The target is a helix-turn-helix protein from Alphaproteobacteria.

Target sequence: MTPEQCRAGRALVDWSRERLADASKVSHRTIVDFERGARAPRAGTLEALRHALEDLGVVFLASGEVKDGGPGVRLKKEG

Starting nanobody, numbered sequentially along its chain: QVQLQESGGGLVQAGGSLRLSCAASGNISSLRSPGWYRQAPGKEREFVAAITRFGNTAYADSVKGRFTISRDNAKNTVYLQMNSLKPEDTAVYYCASHNPSYWGQGTQVTVSS

The predicted pose of the binder on its target:
Amino acid sequence: MTPEQCRAGRALVDWSRERLADASKVSHRTIVDFERGARAPRAGTLEALRHALEDLGVVFLASGEVKDGGPGVRLKKEG
Amino acid sequence: QVQLQESGGGLVQAGGSLRLSCAASGNISSLRSPGWYRQAPGKEREFVAAITRFGNTAYADSVKGRFTISRDNAKNTVYLQMNSLKPEDTAVYYCASHNPSYWGQGTQVTVSS
């Protein structure tokens, strides 16, 4: 899960960083720093953020991956 | 500006049920992703449940299978159906919009053994 995917996932479900912090039990500052690209979080922290959004129905896609889902957007592959 | 009013709390025996309501008023496109939180005496506030505008739901592990969040968009109201209540569910329950800066006064739920 990239910083951009985290922002997009929150937007799909209308969650603030504060709401994601409350639900994931990850600190608000950690989410801010991650989404700004200032710091890569530990794998366990990243999993907690991803899990909280996945529980709410967000589907994360790897590059080129196809999964069933509702309306969404993705960036095209250009190098 | 959104105002949130919780109701439906009370005293109930373990194993019982309660239904909480949260009515929203004011400039109301803001019930996009409402949720419920709770705070027991001496503990930090904890997330309980949330529902998206599309009807997707999330629950804390401690309440999964016992609590159900729902919404009535015509009434601008969110509900929390609480079944199989336990003494550890005793807390003040708060409704929040997607932005947790706005809280109501809360409604007390007390579960006796």

Every structure and outcome here is a computed prediction, untested by experiment.

What happens with S33N in CDR1 and A96Y in CDR3?

Result: Predicted binding is far weaker, and the mutant cannot be placed reliably on the target. The original S33 hydrogen-bonds to the target's V13 backbone, W15 and R19, while A96 only grazes R19. Larger side chains may crowd this area, but either change could be responsible.

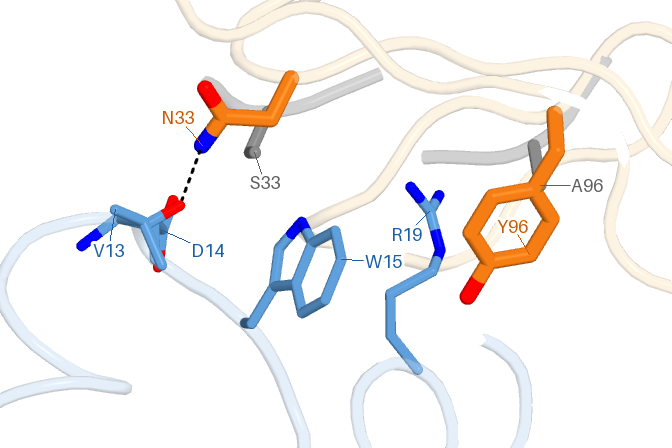
S33N and A96Y near target V13, D14, W15 and R19, with old side chains gray, new ones orange and target residues blue. Throughout, dashed lines are the polar contacts of just the one model drawn; only those that persist from model to model count as bonds in the text.

How about R53Q in CDR2 with N99D in CDR3?

Result: This mutant is predicted to bind more weakly. Q53 gives up arginine's salt bridge to target D14. Position 99, previously just brushing target S16, now puts a negative charge near target E18. Repulsion is a plausible cause, though its effect cannot be separated from the lost bridge.

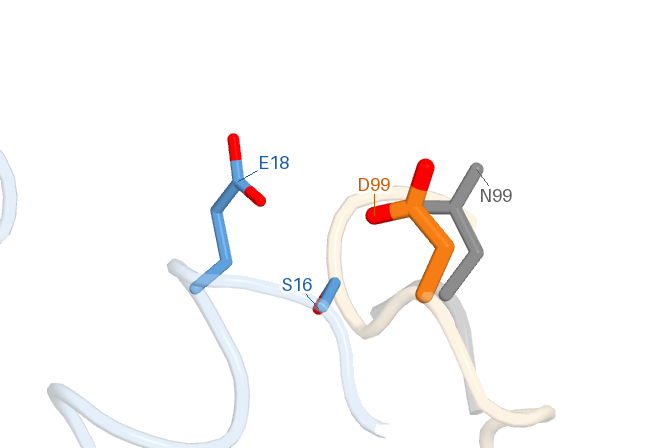
N99D beside target S16 and E18.

What do S33K in CDR1 and A58S in CDR2 do?

Result: Predicted binding is much weaker, with no dependable binding position. Lysine replaces the small serine that bonds to the target's V13 backbone, and a polar serine replaces the alanine resting on target L56. Either could be a poor fit for its site.

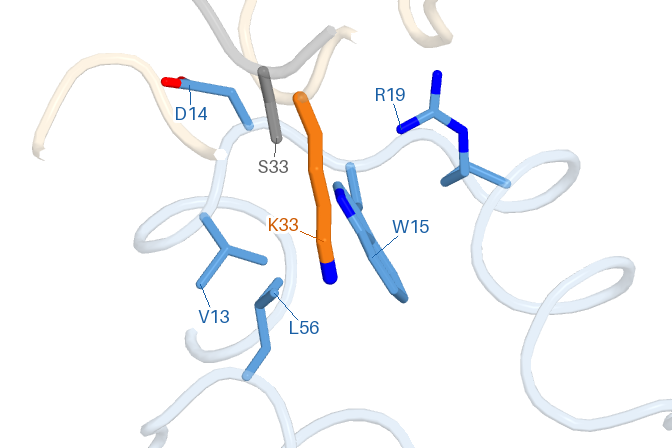
S33K laid onto the earlier design's pose, with target V13, D14, W15, R19 and L56.

What if S33T is paired with T57S in CDR2?

Result: Predicted binding is stronger, and both changes enter the working design. T33 keeps the hydrogen bond to the target's V13 backbone and rests against W15, suggesting that an added methyl suits this aromatic neighbor. Position 57 stays in faint contact with target D55 and L56. Elsewhere, binder A58 gains contact with target D55 and binder W103 with R19, while binder Y37 loses its hydrogen bonds to R19 and D22. Neither change can be credited alone.

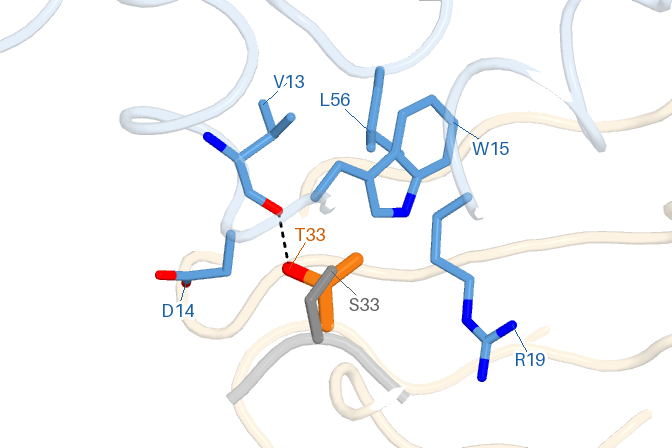
S33T among target V13, D14, W15, R19 and L56.

How does CDR2 respond to N56I and A58P?

Result: The mutant is predicted to bind far more weakly than the working design, and its placement is uncertain. N56 only skims target L56, whereas A58 sits against the target helix at D55 and L56. Proline removes a backbone NH and may distort this stretch, although the isoleucine could also contribute.

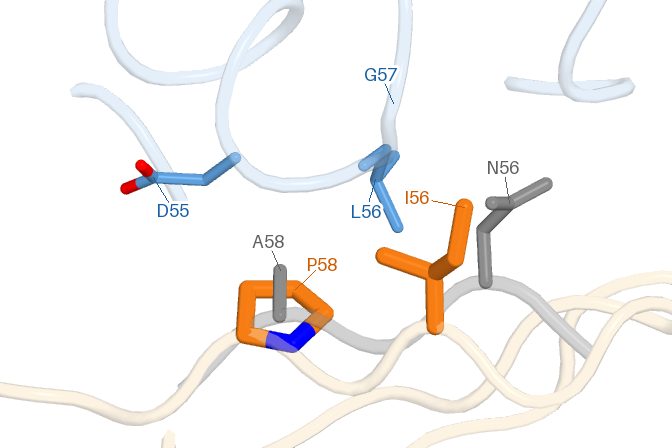
A58P and N56I near target D55, L56 and G57.

What about I51S and N56Q, also in CDR2?

Result: Predicted binding is weaker. The longer Q56 reaches target L56 and G57, and position 51 has no lasting target contact before or after, so the contacts don't explain the drop. Losing isoleucine might loosen the nanobody's own packing beneath the loop.

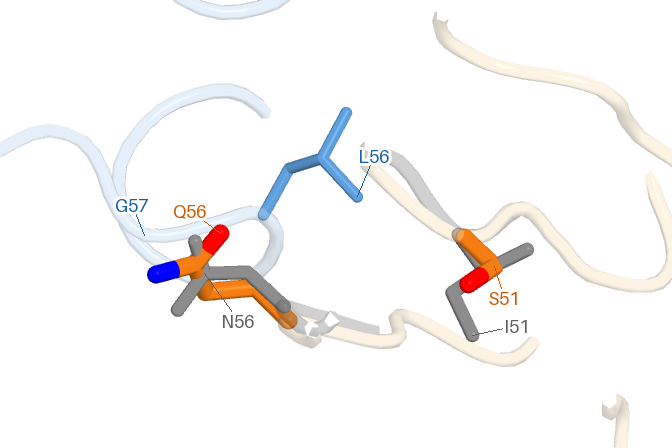
N56Q and I51S with target L56 and G57.

Do R53N and F54Q in CDR2 make a difference?

Result: Predicted binding is about the same, and the working design stays as it is. The salt bridge to target D14 disappears, as does phenylalanine's glancing contact with target L12. Binder F47 and N56 gain contacts with target D22 and L56, respectively. The R53 bridge therefore seems dispensable here.

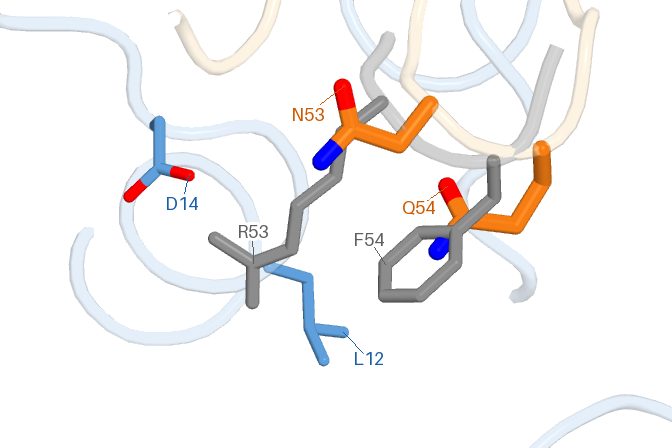
R53N and F54Q with target L12 and D14.

What comes of R32K in CDR1 and H98G in CDR3?

Result: The mutant is predicted to bind more tightly, and both changes are carried forward. K32 still leans on target D14 but lacks arginine's salt bridge. Where H98 merely brushed target D14, S16 and R19, G98 hydrogen-bonds through its backbone to S16, including that residue's main chain. Binder A50 also settles against target W15. Removing the histidine side chain may let CDR3 approach more closely, though the changes are not tested separately.

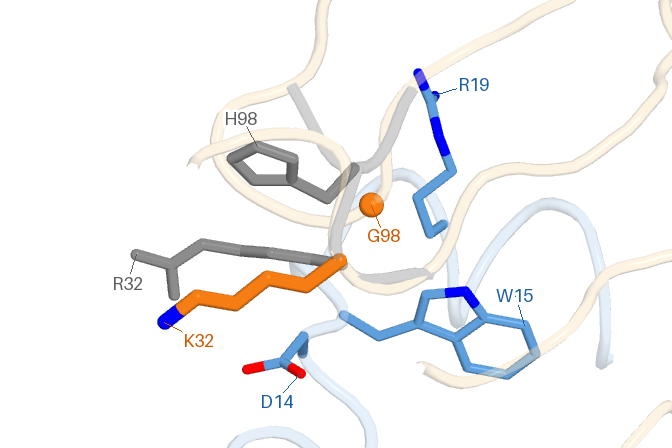
H98G and R32K near target D14, W15 and R19.

What is the effect of R53G in CDR2 and S97G in CDR3?

Result: Predicted binding is weaker. R53 by now has only a faint contact with target D14 to lose, and G97 keeps the backbone hydrogen bond to target R19. However, binder A50 and T52 lose their respective contacts with target W15 and V13, perhaps because the glycines loosen the loops.

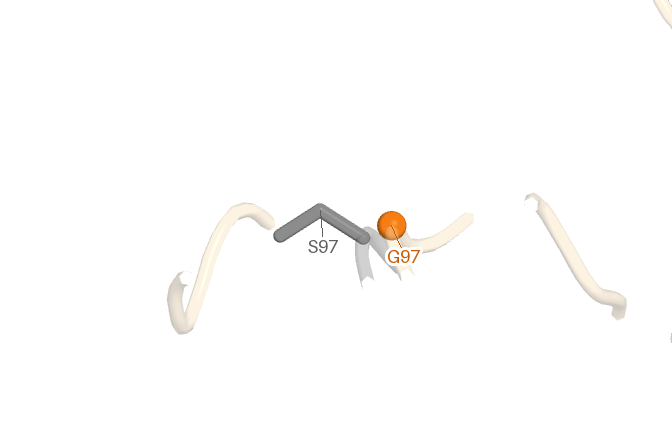
S97G, with no target residue close enough to draw.

How do S29A in CDR1 and A58D in CDR2 fare?

Result: Predicted binding is far weaker, and no reliable complex emerges. S29 has no regular contact with the target, but A58 lies against target D55 and L56. Aspartate would bring a negative charge beside an acid and a hydrophobic side chain, making it the likelier cause.

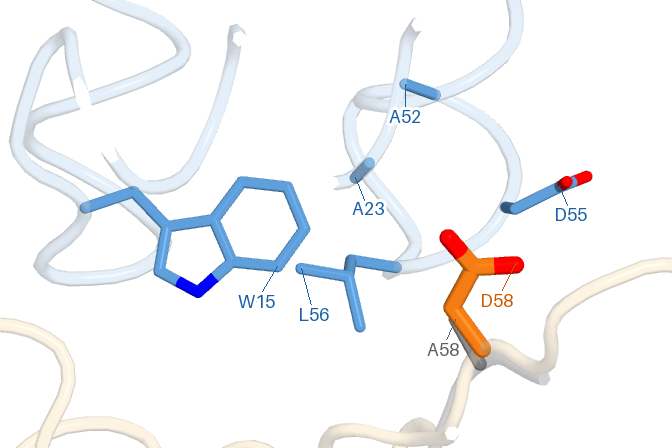
A58D with target W15, A23, A52, D55 and L56.

What about K32L in CDR1 with Y102R in CDR3?

Result: This pair is predicted to bind more weakly. L32 touches target D14 as lysine did, and position 102 goes from grazing target R19 to a backbone hydrogen bond with it. Binder A50 loses contact with target W15. Charge may matter, since the mutant removes a positive group near D14 and adds one near R19.

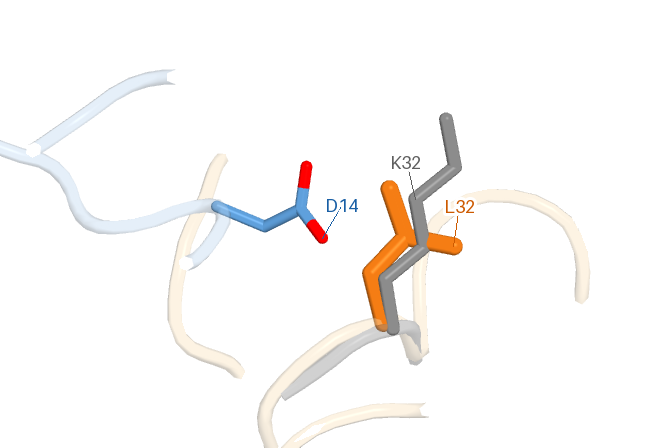
K32L beside target D14.

What does P34V in CDR1 do alone?

Result: Predicted binding is essentially unchanged, and the change is not kept. Neither residue makes steady contact with the target. Binder T33 and A50 both lose their packing against target W15, at no evident cost.

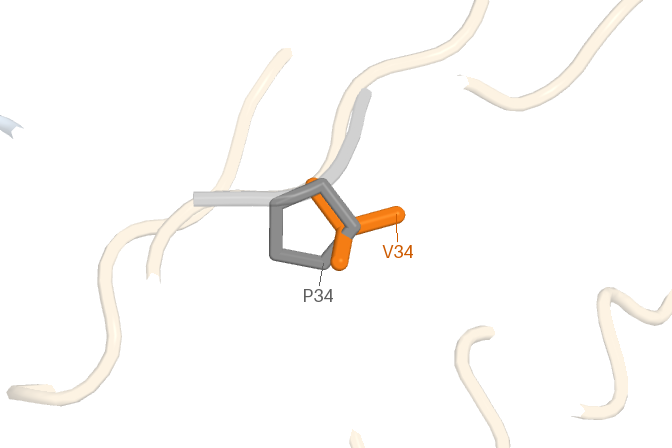
P34V, with no target residue near enough to show.

What follows from A50P in CDR2 and G98V in CDR3?

Result: The mutant is predicted to bind much more weakly. P50 keeps alanine's contact with target W15 and adds L56. V98 meets target R19 but forfeits the hydrogen bonds to S16, while neighboring binder N99 loses its backbone bond to target D14 and its contacts with W15 and S16. This fits a need for minimal bulk at 98, although proline may share the blame.

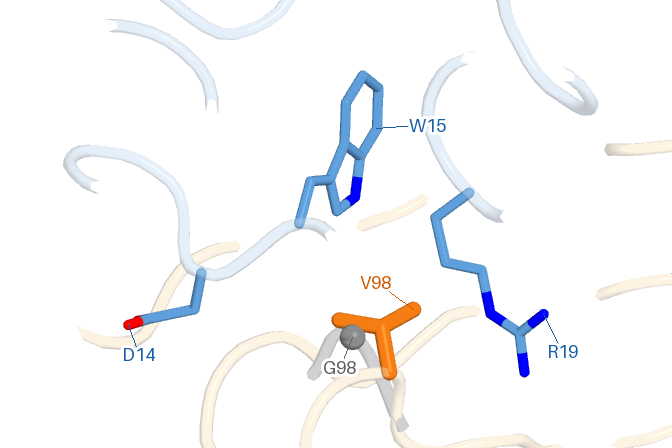
G98V near target D14, W15 and R19.

How does T52I in CDR2 compare?

Result: Predicted binding is far weaker. Both threonine and isoleucine sit against target V13 and L56, so the contacts offer no explanation. As this is the only change, threonine's size or its hydroxyl presumably matters.

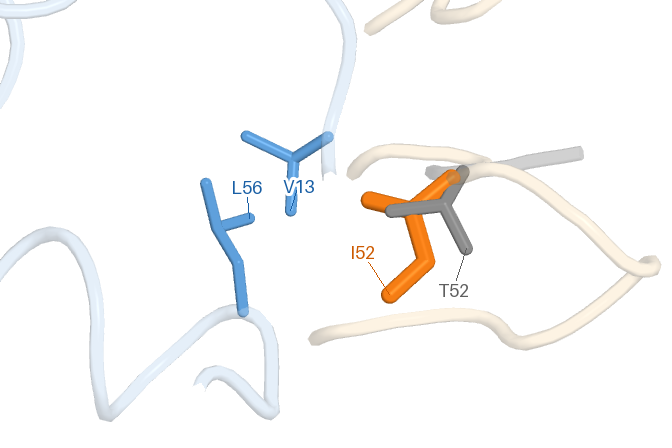
T52I beside target V13 and L56.

What happens with I28L in CDR1?

Result: Predicted binding is stronger, and L28 joins the working design. Neither side chain makes lasting contact with the target. Elsewhere, binder N99 gains packing against target D14, while binder R45 loses a salt bridge to target E18 and binder S97 its backbone bond to R19. The benefit appears indirect, perhaps through the shape of CDR1.

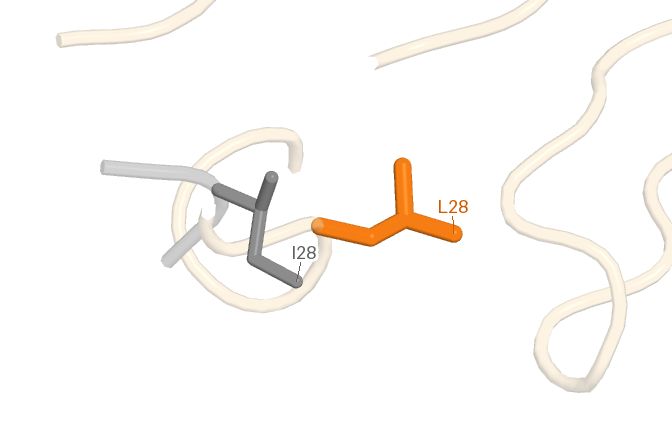
I28L, with no target residue within drawing range.

What do T52V in CDR2 and S101P in CDR3 bring?

Result: This mutant is predicted to bind far more weakly. V52 preserves the contacts with target V13 and L56, but P101 loses serine's hydrogen bond to target R19. Binder G98 also releases target S16, and N99 leaves target W15. Proline may reshape CDR3, and valine, like isoleucine, lacks threonine's hydroxyl, so both changes are suspects.

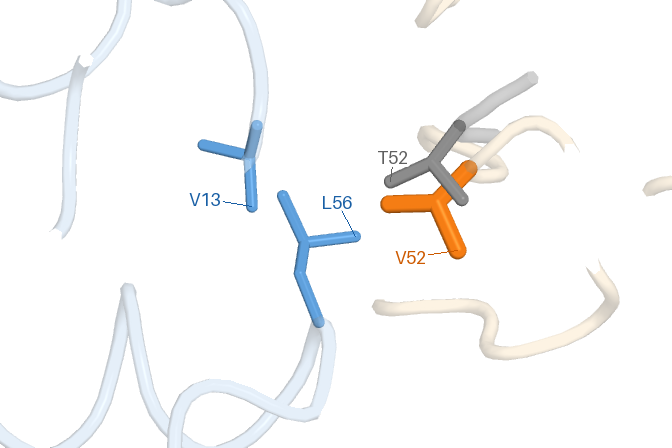
T52V beside target V13 and L56.

The best design overall carries I28L, R32K, S33T, T57S and H98G. It is predicted to bind far more tightly than the starting nanobody, with moderate confidence in the modelled interface.

Final sequence: QVQLQESGGGLVQAGGSLRLSCAASGNLSSLKTPGWYRQAPGKEREFVAAITRFGNSAYADSVKGRFTISRDNAKNTVYLQMNSLKPEDTAVYYCASGNPSYWGQGTQVTVSS

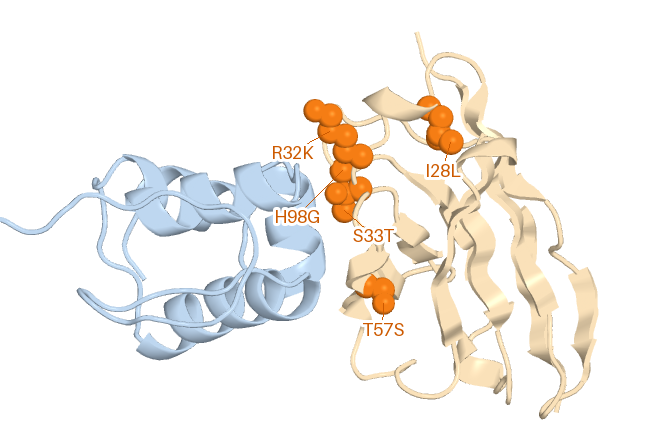
The final complex, with the target pale blue, the binder pale orange and side chains that differ from the start as orange spheres.

So what does this target want from a binder? The predictions favor close backbone contact with its D14–S16 loop. Binder G98 and N99 supply this, with glycine apparently leaving room for the approach. Nearby, they favor a small hydroxyl-bearing residue at binder position 33, bonding to the target's V13 backbone, and possibly a positive residue at 32 beside D14.

Against the hydrophobic patch of target V13, W15 and L56, the favored binder residues are compact: alanine at 50 and 58, and especially threonine at 52. The target helix bearing R19, D22 and A23 is met by framework aromatics Y37, F47 and W103, a salt bridge from R45 to D22, and a hydrogen bond from S101 to R19. Away from the interface, leucine is preferred to isoleucine at binder position 28.

The clearest thing to avoid is a purely hydrophobic replacement for binder T52. With less certainty, because the changes come in pairs, the predictions also disfavor bulk at 33, 96 and 98, proline at 50, 58 and 101, and acidic side chains next to target E18 or D55.